Reading an antibody interface with ECM15

The site on UPF0045 protein ECM15 from Eremothecium gossypii is largely helical and highly polar, with lysines and arginines lying among acidic residues. Water already suits such a surface, so a binder must repay the cost of displacing it while accommodating charges of both signs.

Target sequence: MSKLHTLVDICMVPLGTSSPSVSDYVTKIEKRIRESHLKSTMHSFGTTIEGPWDEVMSLIGQLHEYSHELGYVRIHTEMRLGTRTDKQQTAQDKVDVVEKKLSDY

Starting antibody Fv: VH: EVQLVQSGAEVKKPGSSVKVSCKASGGSFSSYAFSWVRQAPGQGLEWMGAIILKFGTTNYAQKFQGRVTITADESTSTAYMELSSLRSEDTAVYYCARHKFFSYYFDYWGQGTLVTVSS VL: NFMLTQPHSVSESPGKTVTISCTRSSGSIGDFFVQWYQQRPGSAPTTVIYEDDELPSGVPDRFSGSIDSSSNSASLTISGLKTEDEADYYCQSRDITNKEVIFGGGTKLTVL

Co-folded model of the target and the binder:
Amino acid sequence: MSKLHTLVDICMVPLGTSSPSVSDYVTKIEKRIRESHLKSTMHSFGTTIEGPWDEVMSLIGQLHEYSHELGYVRIHTEMRLGTRTDKQQTAQDKVDVVEKKLSDY
Amino acid sequence: EVQLVQSGAEVKKPGSSVKVSCKASGGSFSSYAFSWVRQAPGQGLEWMGAIILKFGTTNYAQKFQGRVTITADESTSTAYMELSSLRSEDTAVYYCARHKFFSYYFDYWGQGTLVTVSS
Amino acid sequence: NFMLTQPHSVSESPGKTVTISCTRSSGSIGDFFVQWYQQRPGSAPTTVIYEDDELPSGVPDRFSGSIDSSSNSASLTISGLKTEDEADYYCQSRDITNKEVIFGGGTKLTVL
Repeated sequence: MSKLHTLVDICMVPLGTSSPSVSDYVTKIEKRIRESHLKSTMHSFGTTIEGPWDEVMSLIGQLHEYSHELGYVRIHTEMRLGTRTDKQQTAQDKVDVVEKKLSDY
Repeated sequence: EVQLVQSGAEVKKPGSSVKVSCKASGGSFSSYAFSWVRQAPGQGLEWMGAIILKFGTTNYAQKFQGRVTITADESTSTAYMELSSLRSEDTAVYYCARHKFFSYYFDYWGQGTLVTVSS
Repeated sequence: NFMLTQPHSVSESPGKTVTISCTRSSGSIGDFFVQWYQQRPGSAPTTVIYEDDELPSGVPDRFSGSIDSSSNSASLTISGLKTEDEADYYCQSRDITNKEVIFGGGTKLTVL
């Protein structure tokens, strides 16, 4: 299991015409993402998802399966994905502690 | 096809602990999460917590934090819920329920286990 | 935490339509999925609506779910009411902030 810190910007698009409408689809995808424990931000071109690699990629896989359960036979997904190992969580924790100590003076 | 079979009814004394089992069959155990939901006599449903097997994570309702422990054994496809420091108000039917690891739609429920706490 | 408020009981005649409401006390009902469960006396709950308006396999299509953002509520509607529909009904949604699952208080449906 990889816990590599991952940030992905994802846009999922059903191909071919079908019901429900595209807005209904986007709403259901966003709700499924919101119900995950993963940090996410919706924006005009898609949704940013952040977390450990295995959890992020598992959510994306589940979203594809879910899309097919909703009746879409083909899904095109564009992703821009990045990872980092520079101890972002640890470094941010240390910065937050220092900033809190300074503000308490 | 998919079945969740729970252990039998139990009678417990106040202050003791109970451990209820939930054996899953008919599906891939490790691909799912399992929640525990209880129902006191004449009352509604109350979520206690869940285990997400793929990530080995647990989440507990604040009301039960410190008293509930949820575990699983992949080799037997069995989830467990242990509730400690039992009181009379813990008398309830305890259900296990299956769901996907990022969704809390409970698609299958166990038959329920009555736990009676009395002196 | 928020609350999901349901009427304590509702009743209606066979063949008619009943609607059971589920009102969220804070935050938007439409931000997270709502599930509906049926519980007959002496039995475990079973799902009748998931993800706002979806029907599980085997559930009759006379069951439907909806969301009303203006009243901040979800609704379960049962048309063509049958005596076997007599049960307790619970709505459910996520409290993502506290990482909990919240059930409504339940509604006893009586079919007279």

All structures and outcomes here are computed, so treat them as plausible estimates rather than measurements. Binder residues carry H: for the heavy chain or L: for the light, target residues have no prefix, and numbering is sequential along each chain. Each mutant is compared with the template, the best design so far.

What does H:F55H/L:D52Y do? H:F55 in CDR-H2 rests against M1, D54, E55 and S58, and L:D52 in CDR-L2 forms a salt bridge with K31.

Prediction: The mutant ranks far lower, with no reliable placement on the target. Lost aromatic packing, a lost charge pair or both could be responsible.

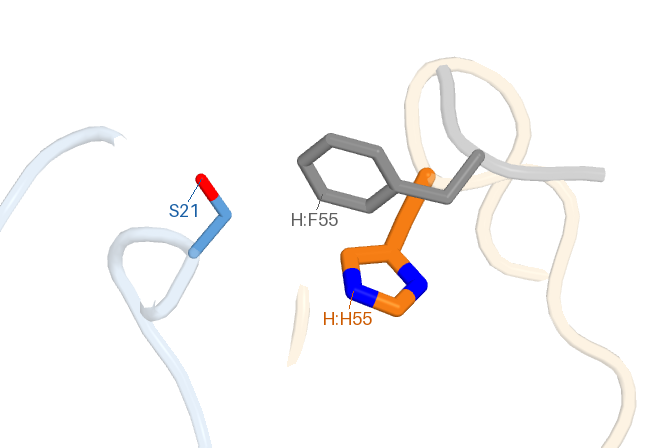
H:F55H with target S21, the old binder overlaid on the new pose; old side chains are gray, new ones orange and target residues blue. These views use one predicted model apiece and draw its polar contacts as dashes; the description keeps to bonds found in a majority of the models.

How does H:K54Q/H:F101Y/H:F102S fare? H:K54 hydrogen-bonds to S58. Both CDR-H3 phenylalanines touch S58 and Q62, and H:F102 also reaches S36, E55 and L59.

Prediction: Binding is about unchanged, and the template stays. H:Q54 keeps the S58 bond, H:S102 bonds to R32 and Q62, and H:Y101 spreads onto H37 and L59, perhaps replacing the missing ring.

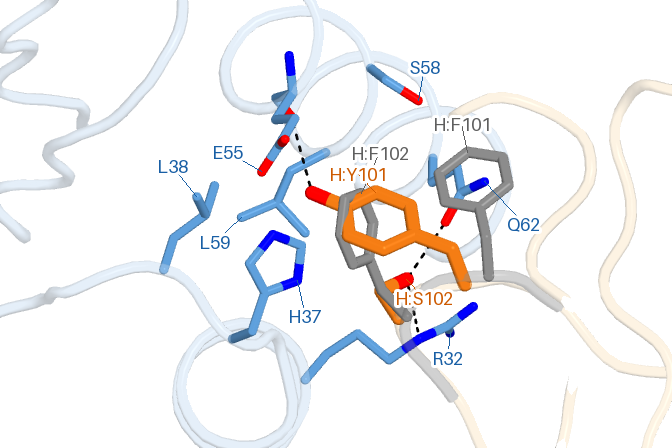
H:F102S and H:F101Y with target R32, H37, S58, L59 and Q62.

What follows from H:F55H/H:S103E? H:F55 covers the patch around M1 and D54, while H:S103 in CDR-H3 touches R32.

Prediction: This is a poorer predicted binder. H:E103 gains a salt bridge to R32, but the pose shifts, H:H55 only grazes H37, and H:F102 leaves S36 and L59. The new charge pair apparently cannot repay the lost packing.

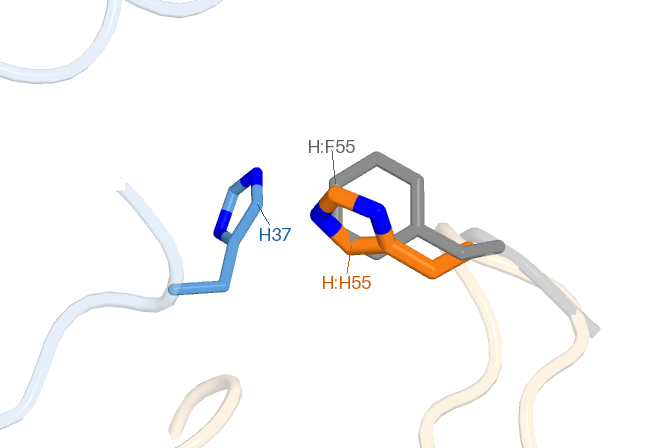
H:F55H with target H37, the old binder overlaid on the new pose.

What about H:S103W/L:D31Y/L:F33Q/L:E54D? H:S103 touches R32, L:D31 pairs with R34, and L:E54 with K28. L:F33 in CDR-L1 lies across K28, K31, R32 and E35.

Prediction: It ranks far lower and has no dependable pose. Glutamine may cover those long side chains less well than a flat ring, though any of the four edits could contribute.

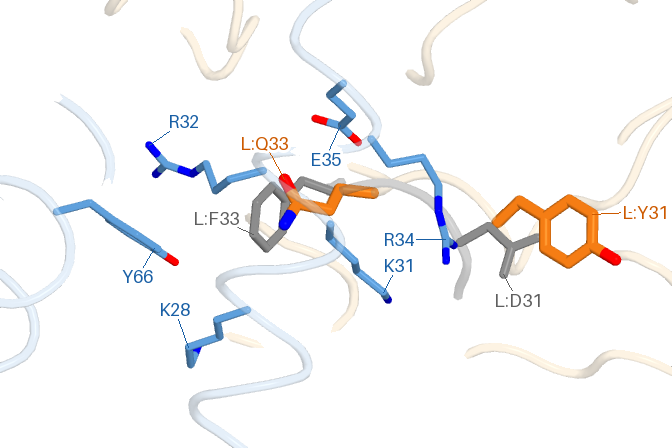
L:F33Q and L:D31Y with target K28, K31, R32, R34 and E35.

Where does H:S103F/L:F32N/L:F33D/L:I96E rank? H:S103 contacts R32, L:F32 contacts R34, L:F33 spans K28 to E35, and L:I96 in CDR-L3 touches E35.

Prediction: These edits are predicted to weaken binding greatly, leaving the pose uncertain. Three nonpolar side chains disappear from one helix face, and the new acids may repel E35.

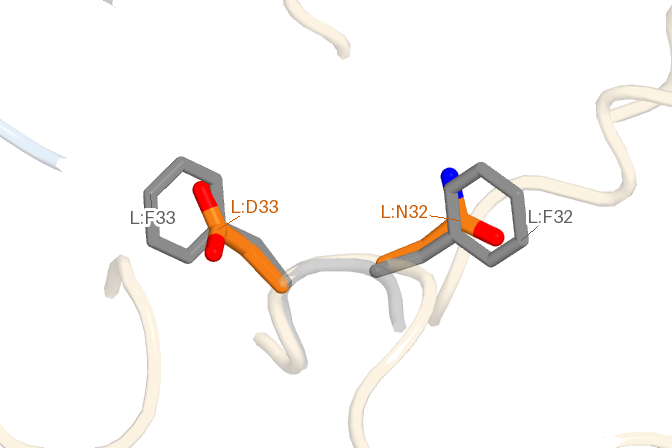
L:F33D and L:F32N, the old binder overlaid on the new pose.

What happens with H:F55N/L:F33E/L:E51W/L:D53W? The phenylalanines cover the patches around D54 and K31. L:E51 pairs with R32 and hydrogen-bonds to Y66, while L:D53 pairs with K28.

Prediction: A far poorer predicted binder results, without a trustworthy pose. Two packing rings and two salt bridges go at once, so the cause cannot be isolated.

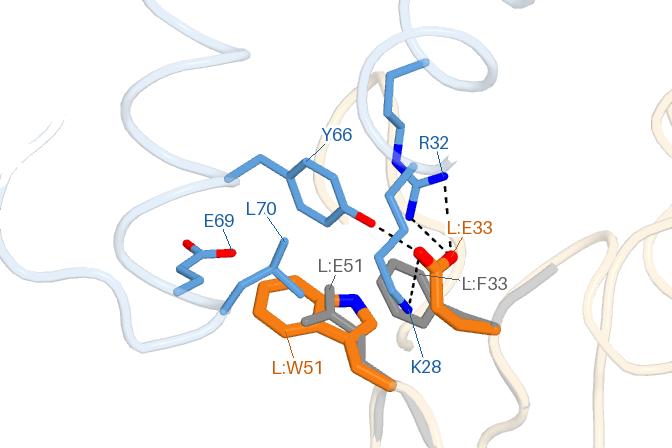
L:F33E and L:E51W with target K28, R32 and Y66, the old binder overlaid on the new pose.

How does H:S31R/H:T57R/H:F101Q/L:F32V compare? H:S31 in CDR-H1 and H:T57 in CDR-H2 have no lasting target contact. H:F101 touches S58 and Q62, and L:F32 touches R34.

Prediction: It ranks higher and becomes the template. H:R57 lies against H37, hydrogen-bonds to it and forms a salt bridge with E55. H:Q101 bonds to S58, L:V32 meets E35, and H:R31 brushes E65. The longer reach at H:57 plausibly helps, although no edit is tested alone.

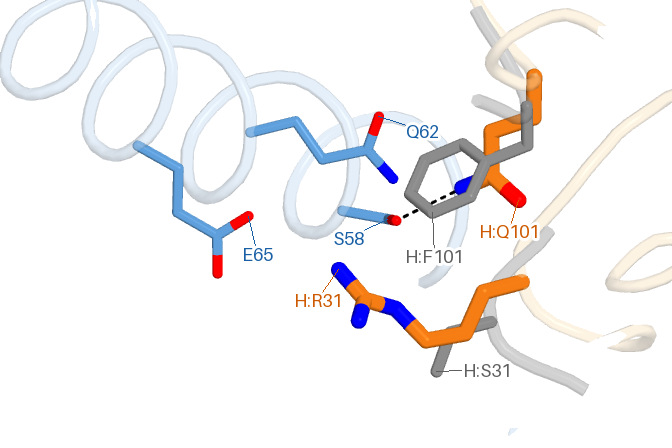
H:F101Q and H:S31R with target S58, Q62 and E65.

What does H:F102M/L:V32D/L:F33E/L:I96Y do? H:F102 sits among S36, H37, S58, L59 and Q62. L:V32 and L:F33 both contact E35, and L:I96 now touches R34.

Prediction: The mutant ranks far lower, and its placement is unresolved. Adjacent acids near E35 may add repulsion to the loss of the L:F33 ring.

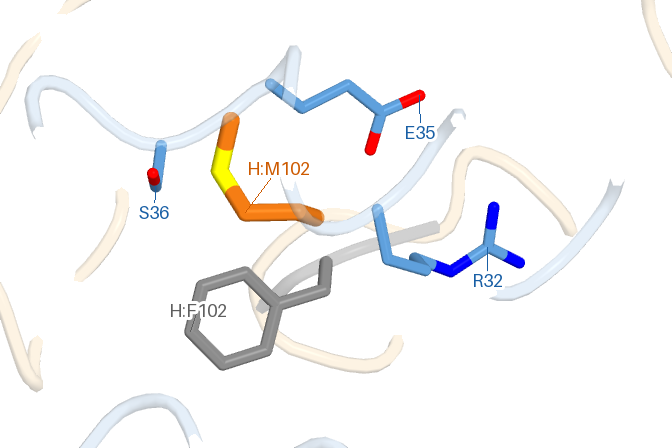
H:F102M with target R32, E35 and S36, the old binder overlaid on the new pose.

What comes of H:R57T/L:I96N? H:R57 engages H37 and E55, and L:I96 leans on R34.

Prediction: The pair is predicted to weaken binding. Both new residues keep those neighbours, but the E55 salt bridge becomes a hydrogen bond, and H:K100 loses its bridge to E69. Reduced charge pairing may matter in this setting, though L:I96N could share the blame.

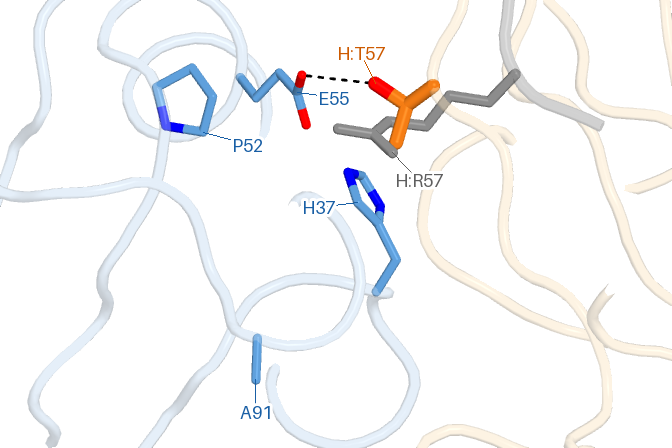
H:R57T with target H37, P52 and E55.

How does L:V32Q/L:F33E/L:R94D fare? All three old residues touch E35, and L:R94 in CDR-L3 hydrogen-bonds to its backbone.

Prediction: It is a far poorer predicted binder, with no settled pose. Removing the ring and crowding acids around a target glutamate is again a likely explanation.

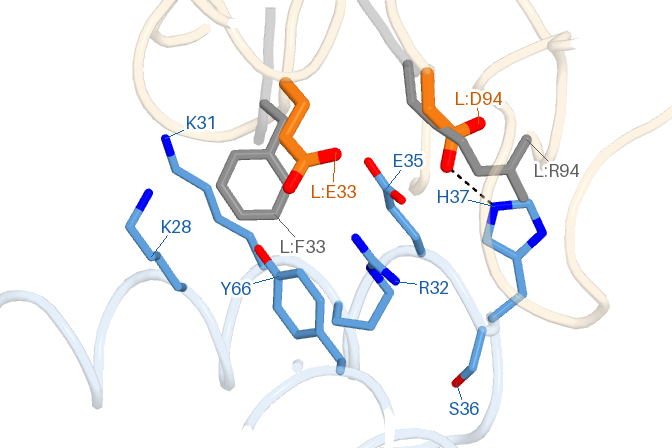
L:F33E and L:R94D with target K28, K31, R32 and E35.

What about H:Y104T/L:R94F? H:Y104 in CDR-H3 only skims E35, while L:R94 lies against it and bonds to its backbone.

Prediction: This better predicted binder is the new template. H:T104 hydrogen-bonds to E35 through both side chain and backbone, L:F94 packs against E35, and L:K99 reaches the S36 backbone. A small hydroxyl donor beside a ring may suit glutamate's charged tip and nonpolar stem.

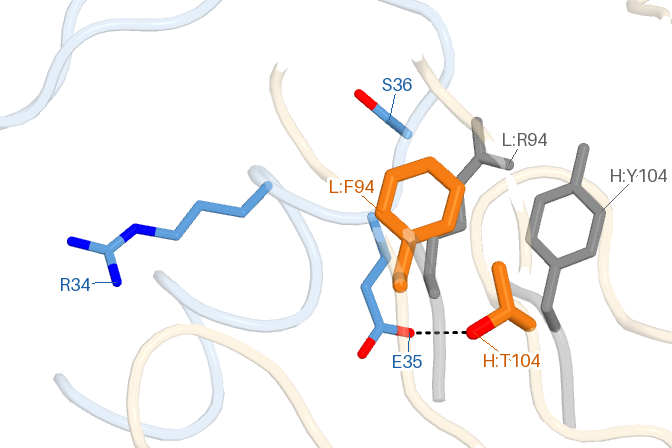
L:R94F and H:Y104T with target R34, E35 and S36.

Where does H:L53V/H:K54Q/L:I96D rank? H:L53 makes no consistent contact, H:K54 now scarcely reaches S58, and L:I96 rests on R34.

Prediction: It ranks higher, and all three edits carry forward. H:Q54 touches M1, H:V53 stays out of steady contact, and L:F94 and L:K99 gain contacts with R34. L:D96 lies against R34 without a salt bridge, though general attraction to the arginine might help.

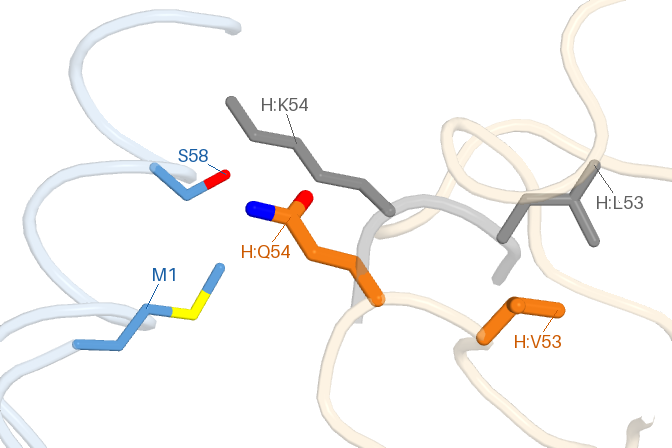
H:K54Q and H:L53V with target M1 and S58.

What follows from L:V32F/L:F94W? L:V32 contacts E35, and L:F94 contacts R34 and E35.

Prediction: The ranking hardly moves, so the template stays. L:F32 packs against R34 and L:W94 bonds to its backbone, while L:D96 and L:K99 let go of it. The larger rings seem merely to exchange contacts.

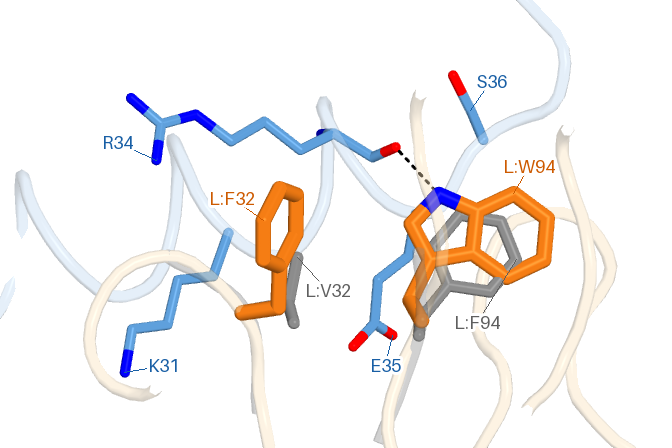
L:F94W and L:V32F with target K31, R34, E35 and S36.

What happens with H:T104I/L:D31S/L:E54I/L:D96N? H:T104 bonds to E35, L:D31 and L:E54 form salt bridges with R34 and K28 respectively, and L:D96 touches R34.

Prediction: The mutant ranks about level and is not kept. L:S31 retains a backbone bond to R34, L:N96 still touches it, and H:I104 packs against E35. Both bridges may be dispensable, or new H:R57 bonds to the D93 and K94 backbone may compensate.

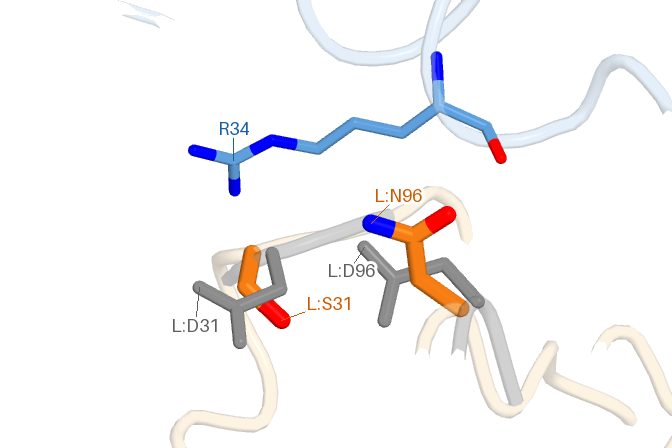
L:D31S and L:D96N with target R34.

How does H:F55K/H:F102Q/L:E54Q compare? H:F55 covers M1, D54, E55 and S58, H:F102 sits between the S36 loop and the L59 helix, and L:E54 pairs with K28.

Prediction: It ranks lower. H:K55 touches H37 and E55, H:Q102 touches R32 and Q62, and L:Q54 hardly reaches K28. Since the other two positions have tolerated edits, losing the H:F55 ring is the likeliest cause.

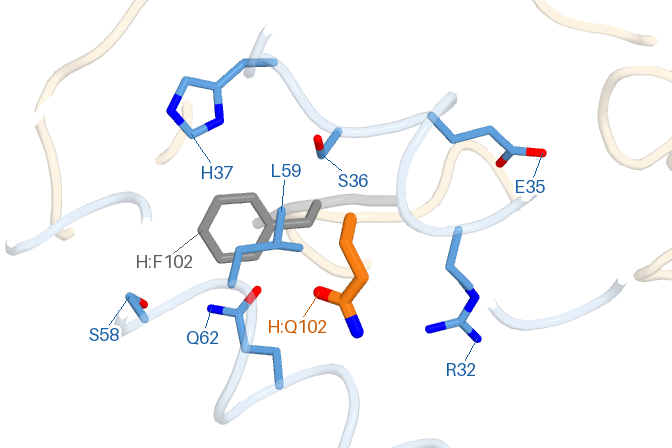
H:F102Q with target R32, S36, H37, L59 and Q62.

What does H:F55R/L:V32N/L:F94R/L:K99W do? H:F55 covers the D54 patch, and L:V32 and L:F94 contact E35. L:K99 touches H37 and bonds to the backbone of R34, S36 and L38.

Prediction: Binding is predicted to weaken sharply, and no credible pose emerges. Two phenylalanines are lost, and tryptophan presumably cannot serve several backbone carbonyls as lysine's ammonium group does.

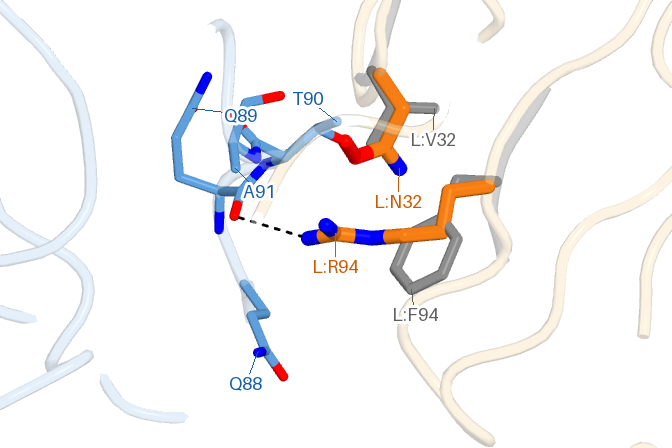
L:F94R and L:V32N with target Q88 to A91, the old binder overlaid on the new pose.

What comes of H:F102S/L:E51F? H:F102 contacts S36, H37, S58, L59 and Q62, while L:E51 bonds to R32 and Y66.

Prediction: There is little change, and the template holds. H:S102 hydrogen-bonds to R32 and Q62, and L:F51 packs against R32 and Y66. H:Q101 moves onto H37 and L59, suggesting again that a neighbour can fill in for the ring.

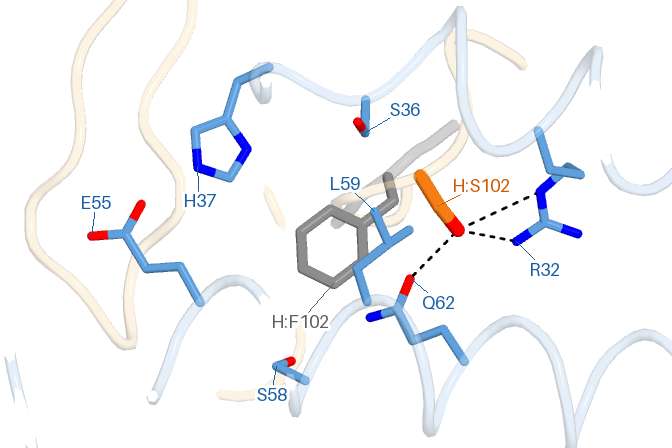
H:F102S with target R32, H37, L59 and Q62.

Where does H:K100R/H:F102Y/L:V32A/L:E54I rank? H:K100 pairs with E69, H:F102 lies between H37 and L59, L:V32 touches E35, and L:E54 pairs with K28.

Prediction: It roughly ties with the template, which remains. H:R100 keeps the salt bridge but sits near positively charged R32. H:Y102 preserves the packing and adds bonds to S58 and the E55 backbone, perhaps offsetting the fainter contacts of L:A32 and L:I54.

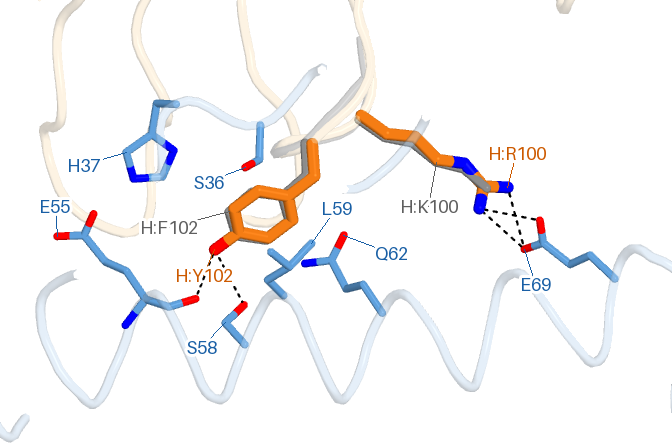
H:F102Y and H:K100R with target E55, S58, L59 and E69.

How does H:Q54E/H:R57T/L:D96N fare? H:Q54 touches M1, H:R57 engages H37 and E55, and L:D96 rests on R34.

Prediction: This comparable predicted binder is not adopted. H:E54 grazes S58, H:T57 hydrogen-bonds to E55, and L:N96 stays on R34. New bonds from H:G56 and H:T58 to target K100 may compensate, so the value of H:R57 seems to depend on context.

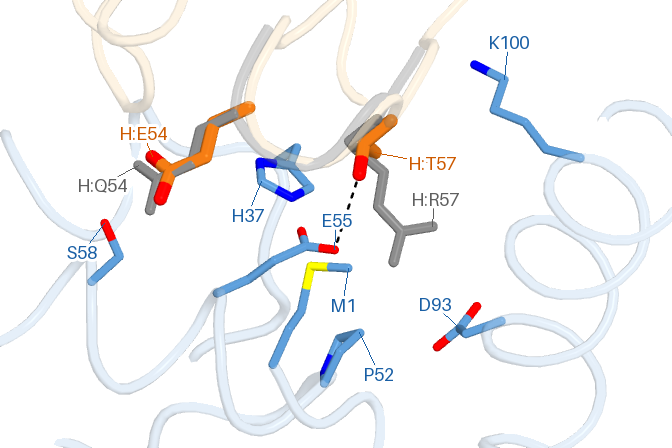
H:R57T and H:Q54E with target M1, H37, E55, S58 and K100.

The best design overall is the template completed by H:L53V/H:K54Q/L:I96D, which also carries H:S31R/H:T57R/H:F101Q/L:F32V and H:Y104T/L:R94F. It is a far better predicted binder than the start, with a confidently modelled interface.

Final sequence: VH: EVQLVQSGAEVKKPGSSVKVSCKASGGSFSRYAFSWVRQAPGQGLEWMGAIIVQFGRTNYAQKFQGRVTITADESTSTAYMELSSLRSEDTAVYYCARHKQFSTYFDYWGQGTLVTVSS VL: NFMLTQPHSVSESPGKTVTISCTRSSGSIGDVFVQWYQQRPGSAPTTVIYEDDELPSGVPDRFSGSIDSSSNSASLTISGLKTEDEADYYCQSFDDTNKEVIFGGGTKLTVL

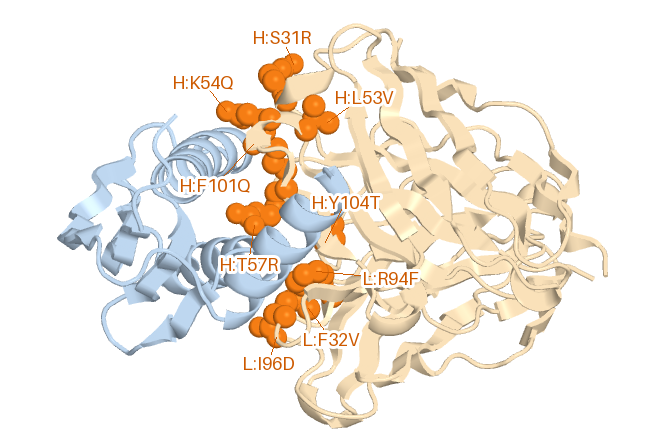
The final complex, target pale blue and binder pale orange, with side chains that differ from the start as orange spheres.

The predictions favor aromatic packing on this charged site, with H:F55 against M1, D54, E55 and S58, and L:F33 across K28, K31 and E35. Every mutant replacing either ranks lower, although each includes other edits. Around these rings, the favored design places arginine at H:57 beside H37 and E55, glutamine at H:101 beside Q62, and threonine at H:104 with phenylalanine at L:94 around E35. L:K99 supplies hydrogen bonds to the target backbone, while H:K100 and L:D52 pair with E69 and K31.

There appears to be more freedom at H:102, which accepts an aromatic ring or a hydrogen-bonding serine, and at L:31, L:51 and L:54, whose salt bridges can be traded for other contacts. For predicted binding, avoid polar or charged replacements for H:F55 and L:F33, and avoid clustering acids against E35.